# Mutating a minibinder against an AbrB family regulator

The binder covered a patch of β-strands and neighbouring loops on an AbrB family transcriptional regulator from Thermoprotei. This surface mixed hydrophobic side chains with polar and positively charged ones. Every structure and binding outcome described here was computed, not measured.

Target sequence: MYNLDMASGISRVRRVRRSMVITKLPYVTKIYINYQVLIPASLVKALNIENVWYADITIEYFGQEITLERVKLLRTRNTASRQFTIPKEVREKYGIKPLDEIKIKAIVPVE

Starting binder, 65 residues: NVEKRMLKAIKDYIKEKGYNKKESKKMMIIGKSLIPMAIDMAIEDGLTDDEQFDAFLELLEQNDQ

The binder's helix 2 lay across target Y32, Q36, L38 and P40, while its helix 3 followed the target loop around T76 and R77. Each mutant was made from and compared with the current lead, initially the starting design. All mutations were in the binder.

## 1. E44->S + L47->Y + E58->H + Q62->M

Binder E44 had rested on target P40, and L47, in a binder loop, on target T79. In helix 3, E58 had formed a salt bridge with target R77, and Q62 a hydrogen bond with the backbone of target R75.

Predicted affinity fell sharply. The mutant could not be placed reliably on the target. Disturbing both contacting helices may have been too much, but no single mutation could be blamed.

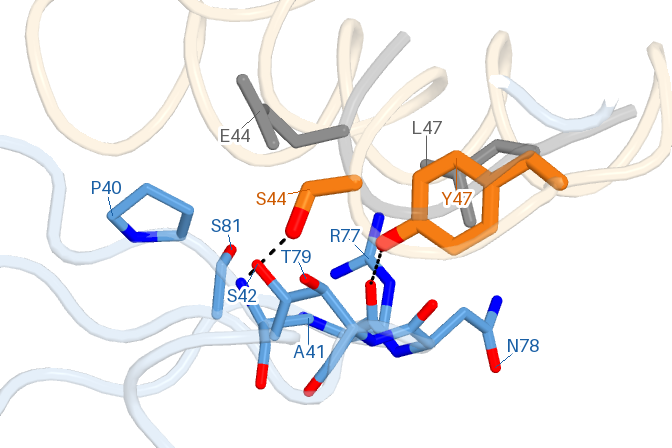
E44->S + L47->Y near target P40 and T79, with old side chains gray, new ones orange and target residues blue. In every panel, a dashed line is a polar contact in that particular model; the text goes by what most predictions agree on, which may be fewer bonds.

## 2. S33->K + L34->M + P36->G + I43->L

All four mutations lay in helix 2. Binder P36 had leaned on target Y32, while S33 and L34 had grazed target N34, and I43 target R17.

The result was a large fall in predicted affinity, with no dependable binding arrangement. Glycine may have loosened the helix, or lysine may have suited this basic target poorly.

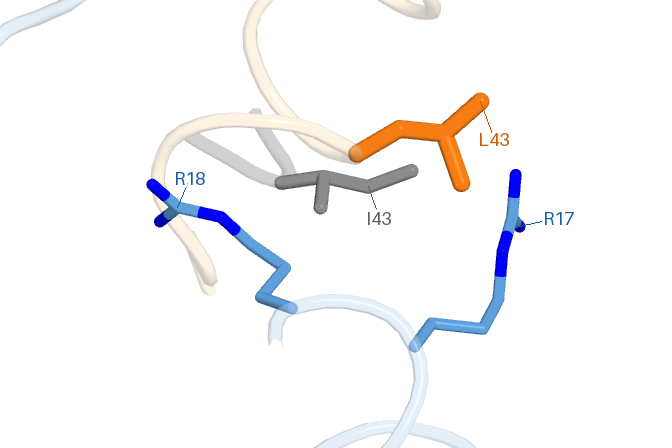
I43->L near target R17 and R18, overlaid on the current lead's pose.

## 3. D40->E + I43->L + E44->N + E58->L

In helix 2, D40 had hydrogen-bonded to target Y32, I43 had brushed target R17, and E44 had met target P40. E58 in helix 3 had engaged target T76 and R77.

Predicted affinity fell steeply, and the binder's position became uncertain. The extra methylene at position 40 could have misplaced its carboxylate, though that mutation was not isolated.

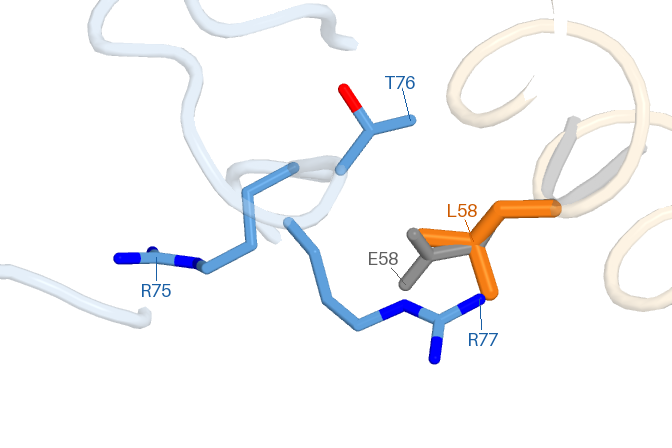
E58->L beside target R75, T76 and R77, superimposed on the current lead's pose.

## 4. P36->E + I43->P + E44->L + N63->L

Helix 2 residues P36 and E44 had touched target Y32 and P40, respectively, and I43 had skimmed target R17. N63 in helix 3 had hydrogen-bonded to target Q36.

Predicted affinity fell. Binder E36 gained a salt bridge to target K30 and L44 stayed on target P40, but L63 lost the hydrogen bond and binder M41 left target T76 and Q83. Proline, which lacks a backbone NH, may have distorted helix 2.

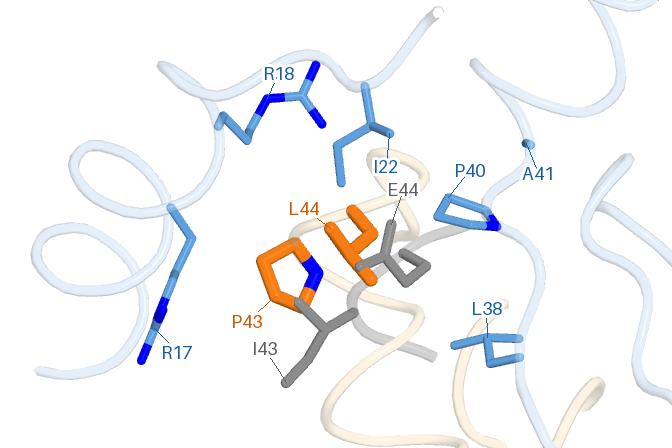
E44->L + I43->P near target R18, L38 and P40.

## 5. L34->N + D45->A + L47->F + E58->N

D45 in helix 2 had hydrogen-bonded to target A80 and S81 and, like binder L47, touched target T79. Binder L34 had grazed target N34 and Q36, and E58 had paired with target R77.

This mutant's predicted affinity fell far below the current lead's. No clear pose emerged. Alanine cannot make aspartate's side-chain hydrogen bonds, one plausible cause among several.

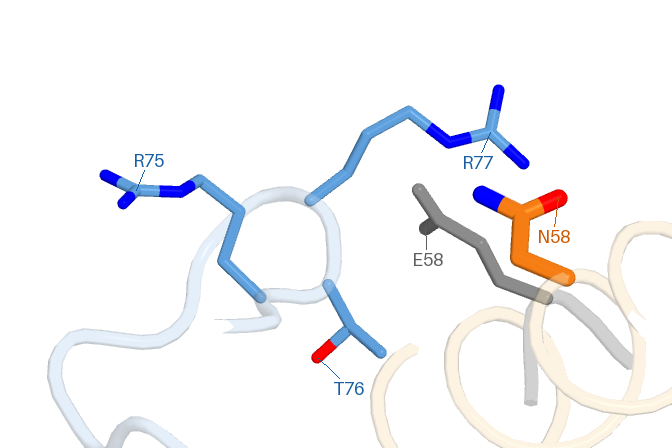
E58->N near target T76 and R77, laid onto the current lead's pose.

## 6. E44->L

Here E44, the helix 2 glutamate lying against target P40, was changed alone.

Predicted affinity rose, and the mutant became the current lead. L44 touched both target M20 and P40. Binder M37 also reached target L38, while M41 traded target T76 and Q83 for T79. Leucine probably suited this nonpolar patch because it avoided the cost of shielding a charge from water. By inference, the fall in mutant 4 arose from its other mutations.

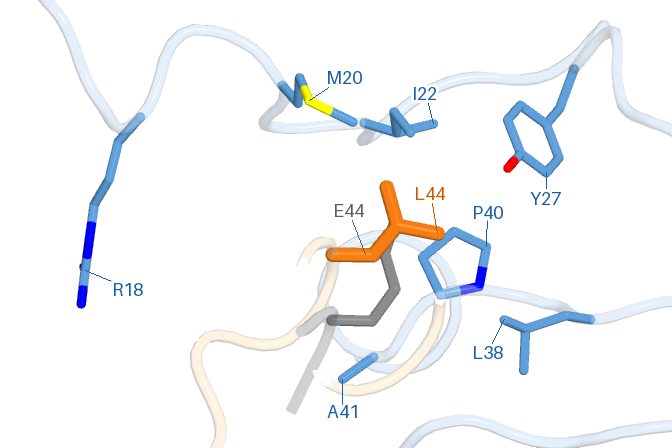
E44->L among target M20, I22, Y27, L38 and P40.

## 7. L44->Q + D54->R + A55->P + Q62->I

Binder L44 had covered target M20 and P40. In helix 3, D54 had rested on target R77, A55 had brushed target T76 and R77, and Q62 had bonded to the backbone of target R75.

A steep fall in predicted affinity followed. Q44 scarcely reached the nonpolar patch, R54 sat near the equally positive target R77, and I62 swapped the hydrogen bond for contact with target L74. Lost packing, repulsion and a proline within a helix could all have contributed.

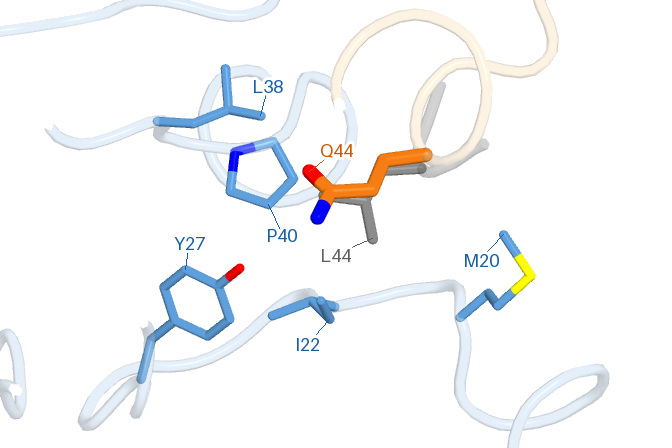
L44->Q facing target M20, Y27, L38 and P40.

## 8. L34->E + M37->F + E51->S + A55->G

In helix 2, M37 had nestled among target Y32, Q36, L38 and Q83, and L34 had grazed target N34. In helix 3, E51 had met target N78, and A55 had lightly touched target T76 and R77.

Predicted affinity fell heavily, leaving no trustworthy pose. The ring may have fitted poorly in methionine's place, and glycine may have weakened helix 3.

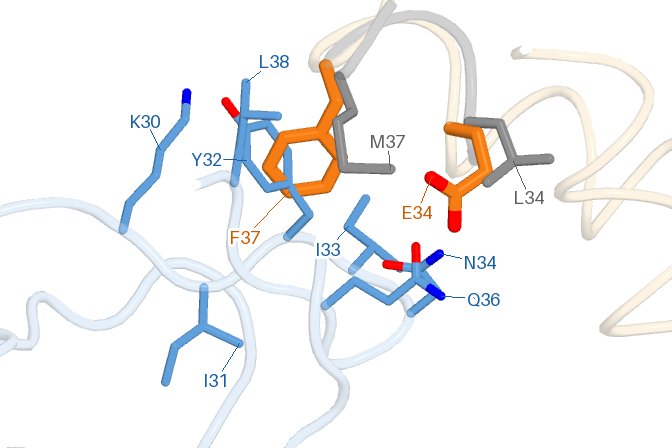
M37->F + L34->E near target Y32, N34 and Q36, overlaid on the current lead's pose.

## 9. I43->K

I43 in helix 2 had no lasting contact with the target in the current lead.

Predicted affinity stayed about level, and the mutation was not kept. Lysine found no steady partner either, which probably explained why the added charge mattered little.

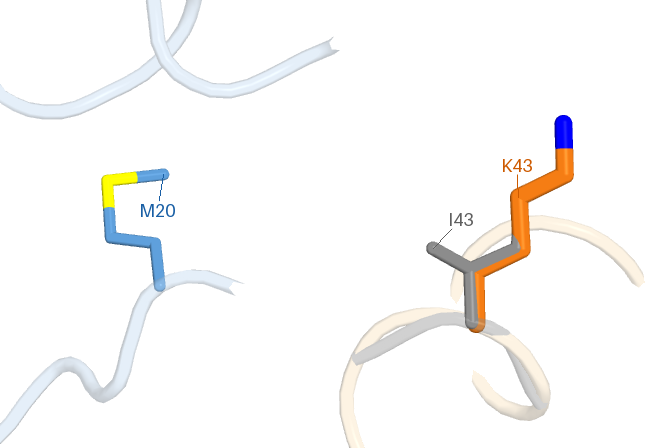
I43->K with target M20 nearby.

## 10. P36->D

In the current lead, P36 of helix 2 had only brushed target Y32.

With aspartate there, predicted affinity rose, making this the current lead. D36 formed a salt bridge with target K30 and settled against target Y32. Binder S33 gained a hydrogen bond to the backbone of target I33, although N63 lost its bond to target Q36. The charge pairing probably helped, as may the removal of a proline from the helix. Glutamate had made the same bridge in mutant 4, where other mutations presumably outweighed it.

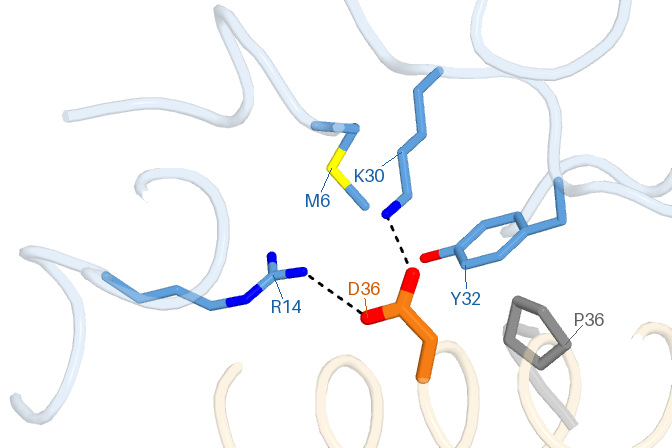
P36->D beside target K30 and Y32.

## 11. I43->K

This mutation was repeated with D36 in place, where binder I43 had just reached target R14.

Predicted affinity hardly moved, so the current lead stood. K43 made no persistent contact, suggesting that the position lay outside the working interface.

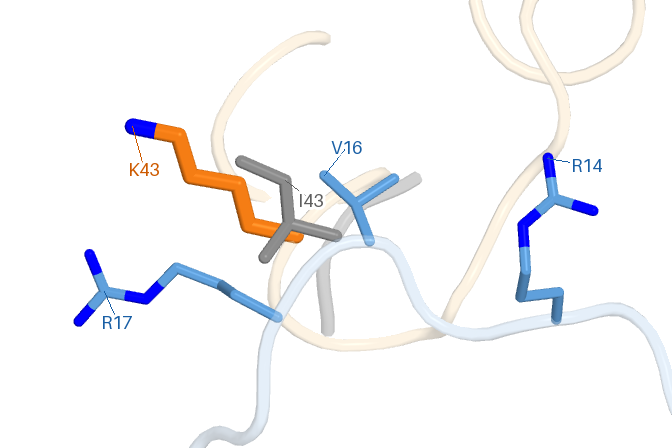
I43->K near target R14, V16 and R17.

## 12. N1->S

N1, in the loop at the binder's N terminus, had made no steady contact with the target.

There was no appreciable change in predicted affinity, and serine was not adopted. It was probably too far from the target to matter.

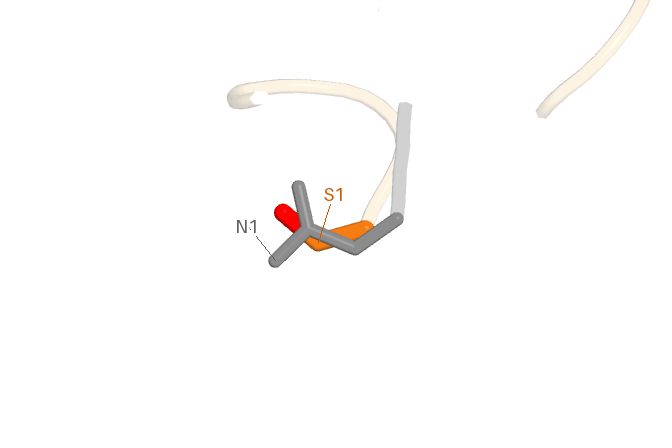
N1->S, with no target residue close enough to draw.

## 13. D45->F

D45 in helix 2 had hydrogen-bonded to the backbone of target A41 and to target T79 and S81.

Predicted affinity fell sharply, and the binder no longer had a well-defined placement. Phenylalanine is bulky and cannot make those bonds, so it probably broke a polar anchor. This agreed with mutant 5, which also lacked the aspartate.

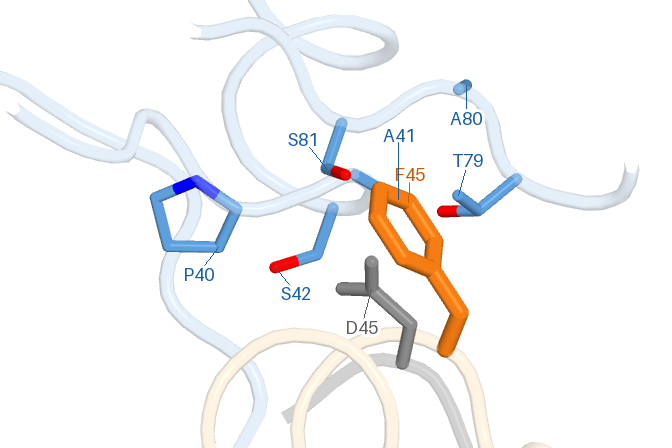
D45->F near target A41, T79 and S81, superimposed on the current lead's pose.

## 14. M37->Y

M37 in helix 2 had filled the space between target Y32, Q36, L38 and Q83.

Tyrosine brought a fall in predicted affinity. It hydrogen-bonded to target Q36 but lost target Q83. Binder D36 also parted from target K30 and Y32, and S33 lost its bond to target I33. The rigid ring may have displaced its neighbours, costing more than the new bond returned.

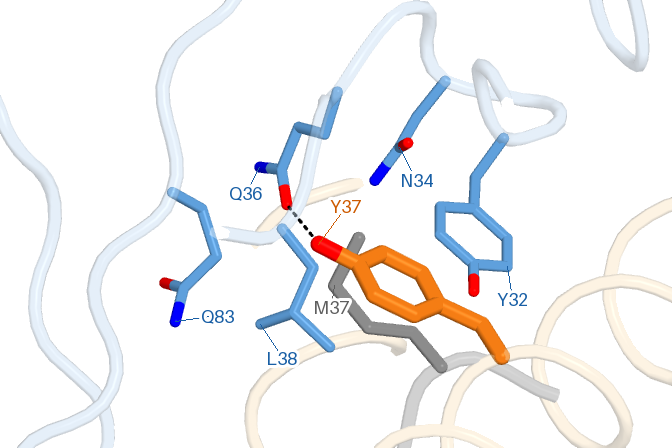
M37->Y among target Y32, Q36, L38 and Q83.

## 15. K4->E + K32->L + D54->E + L59->M

K4 in helix 1 and K32 in helix 2 had lacked steady target contacts. In helix 3, D54 had grazed target N78, and L59 had lain against target T76 and Q83.

Predicted affinity rose, and all four mutations passed into the current lead. E54 hydrogen-bonded to target N78, M59 touched the target more lightly than leucine had, and binder S33 gained packing against target N34. Glutamate's longer reach was a plausible cause, but its effect was not separated from the others.

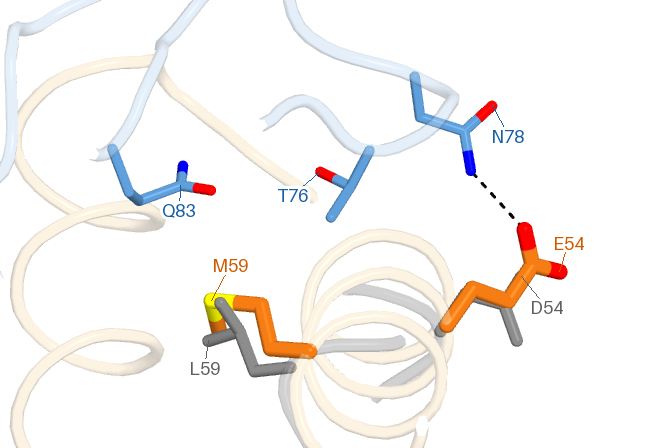
L59->M + D54->E near target T76, N78 and Q83.

## 16. S33->K + M41->H + L47->H + A55->H

In helix 2, S33 had hydrogen-bonded to target I33 and N34, and M41 had rested on target L38. Binder L47 and A55 had skimmed the target loop from T76 to T79.

The fall in predicted affinity was large, and no reliable pose remained. Lysine may have been too long for serine's snug site, and histidine too polar beside target L38.

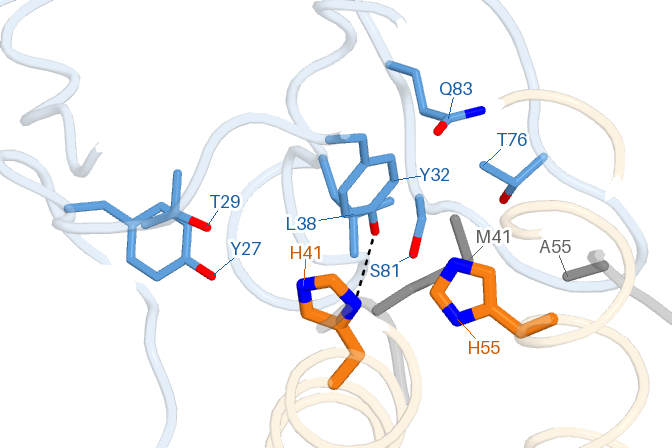
M41->H + A55->H near target L38, T76 and Q83, laid onto the current lead's pose.

## 17. M37->F

Binder M37, still seated among target Y32, Q36, L38 and Q83, was the only residue changed.

Predicted affinity fell steeply. Yet F37 kept all those partners and added target V37, and further contacts appeared elsewhere, so the contacts did not explain the result. Together with mutant 14, it suggested that the site preferred a flexible chain to an aromatic ring.

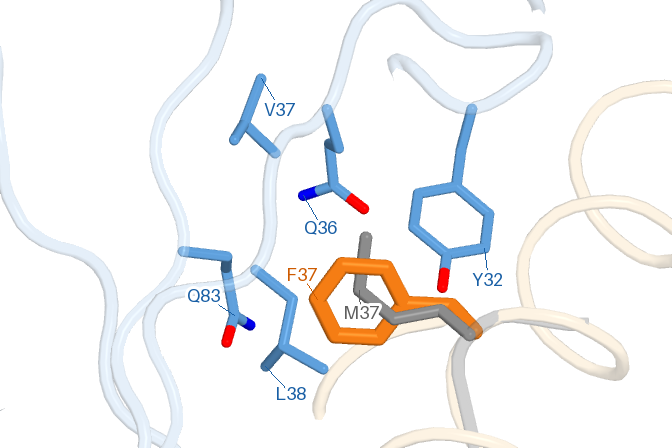
M37->F among target Y32, Q36, V37, L38 and Q83.

## 18. E58->Y

E58 in helix 3 had lain against target T76 and R77, holding the latter by a salt bridge and a hydrogen bond to its backbone.

Predicted affinity held roughly steady, and the current lead was retained. Y58 lay along target R75, T76 and R77, while binder M41 and A55 gained contacts with target T76. These may have offset the lost polar bonds. Losing this salt bridge was therefore unlikely to explain mutants 1, 3 and 5 by itself.

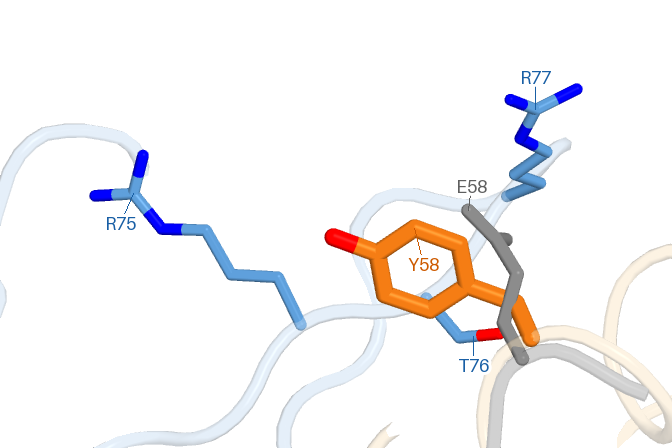
E58->Y alongside target R75, T76 and R77.

## The final design and what the target wanted

Mutant 15 was the best design, with predicted affinity far above the start. It carried K4->E + K32->L + P36->D + E44->L + D54->E + L59->M.

Final sequence: NVEERMLKAIKDYIKEKGYNKKESKKMMIIGLSLIDMAIDMAILDGLTDDEQFEAFLEMLEQNDQ

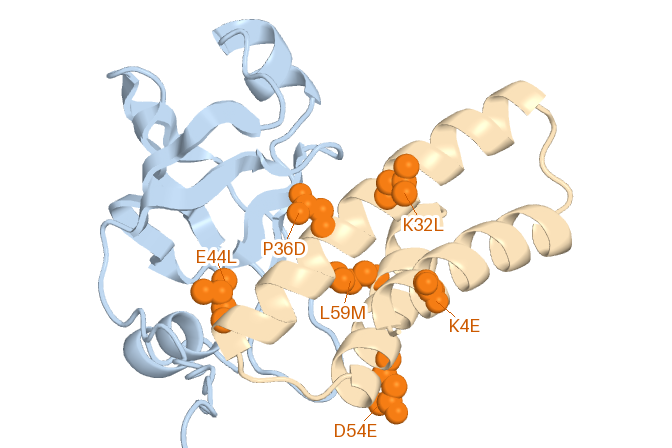
The final complex, with the target pale blue, the binder pale orange and side chains that differ from the start as orange spheres.

Binder helix 2 carried most of the interface. There the predictions favored aspartate at 36 opposite target K30, flexible methionine at 37, nonpolar leucine at 44 on target P40, and hydrogen-bonding aspartate at 45. Single mutations supported each choice. They also favored keeping binder S33, D40 and M41, though these were changed only in combinations.

Along the target loop, the best model used glutamate at 54 to reach target N78 and glutamine at 62 to bond to the backbone of target R75. Binder position 58 accepted either glutamate or tyrosine, and the single mutations at 1 and 43 made little difference.

The predictions favored avoiding aromatic rings at binder positions 37 and 45. Less certainly, they argued against new prolines or glycines in the contacting helices, polar residues at 44, and a positive charge at 54 facing target R77.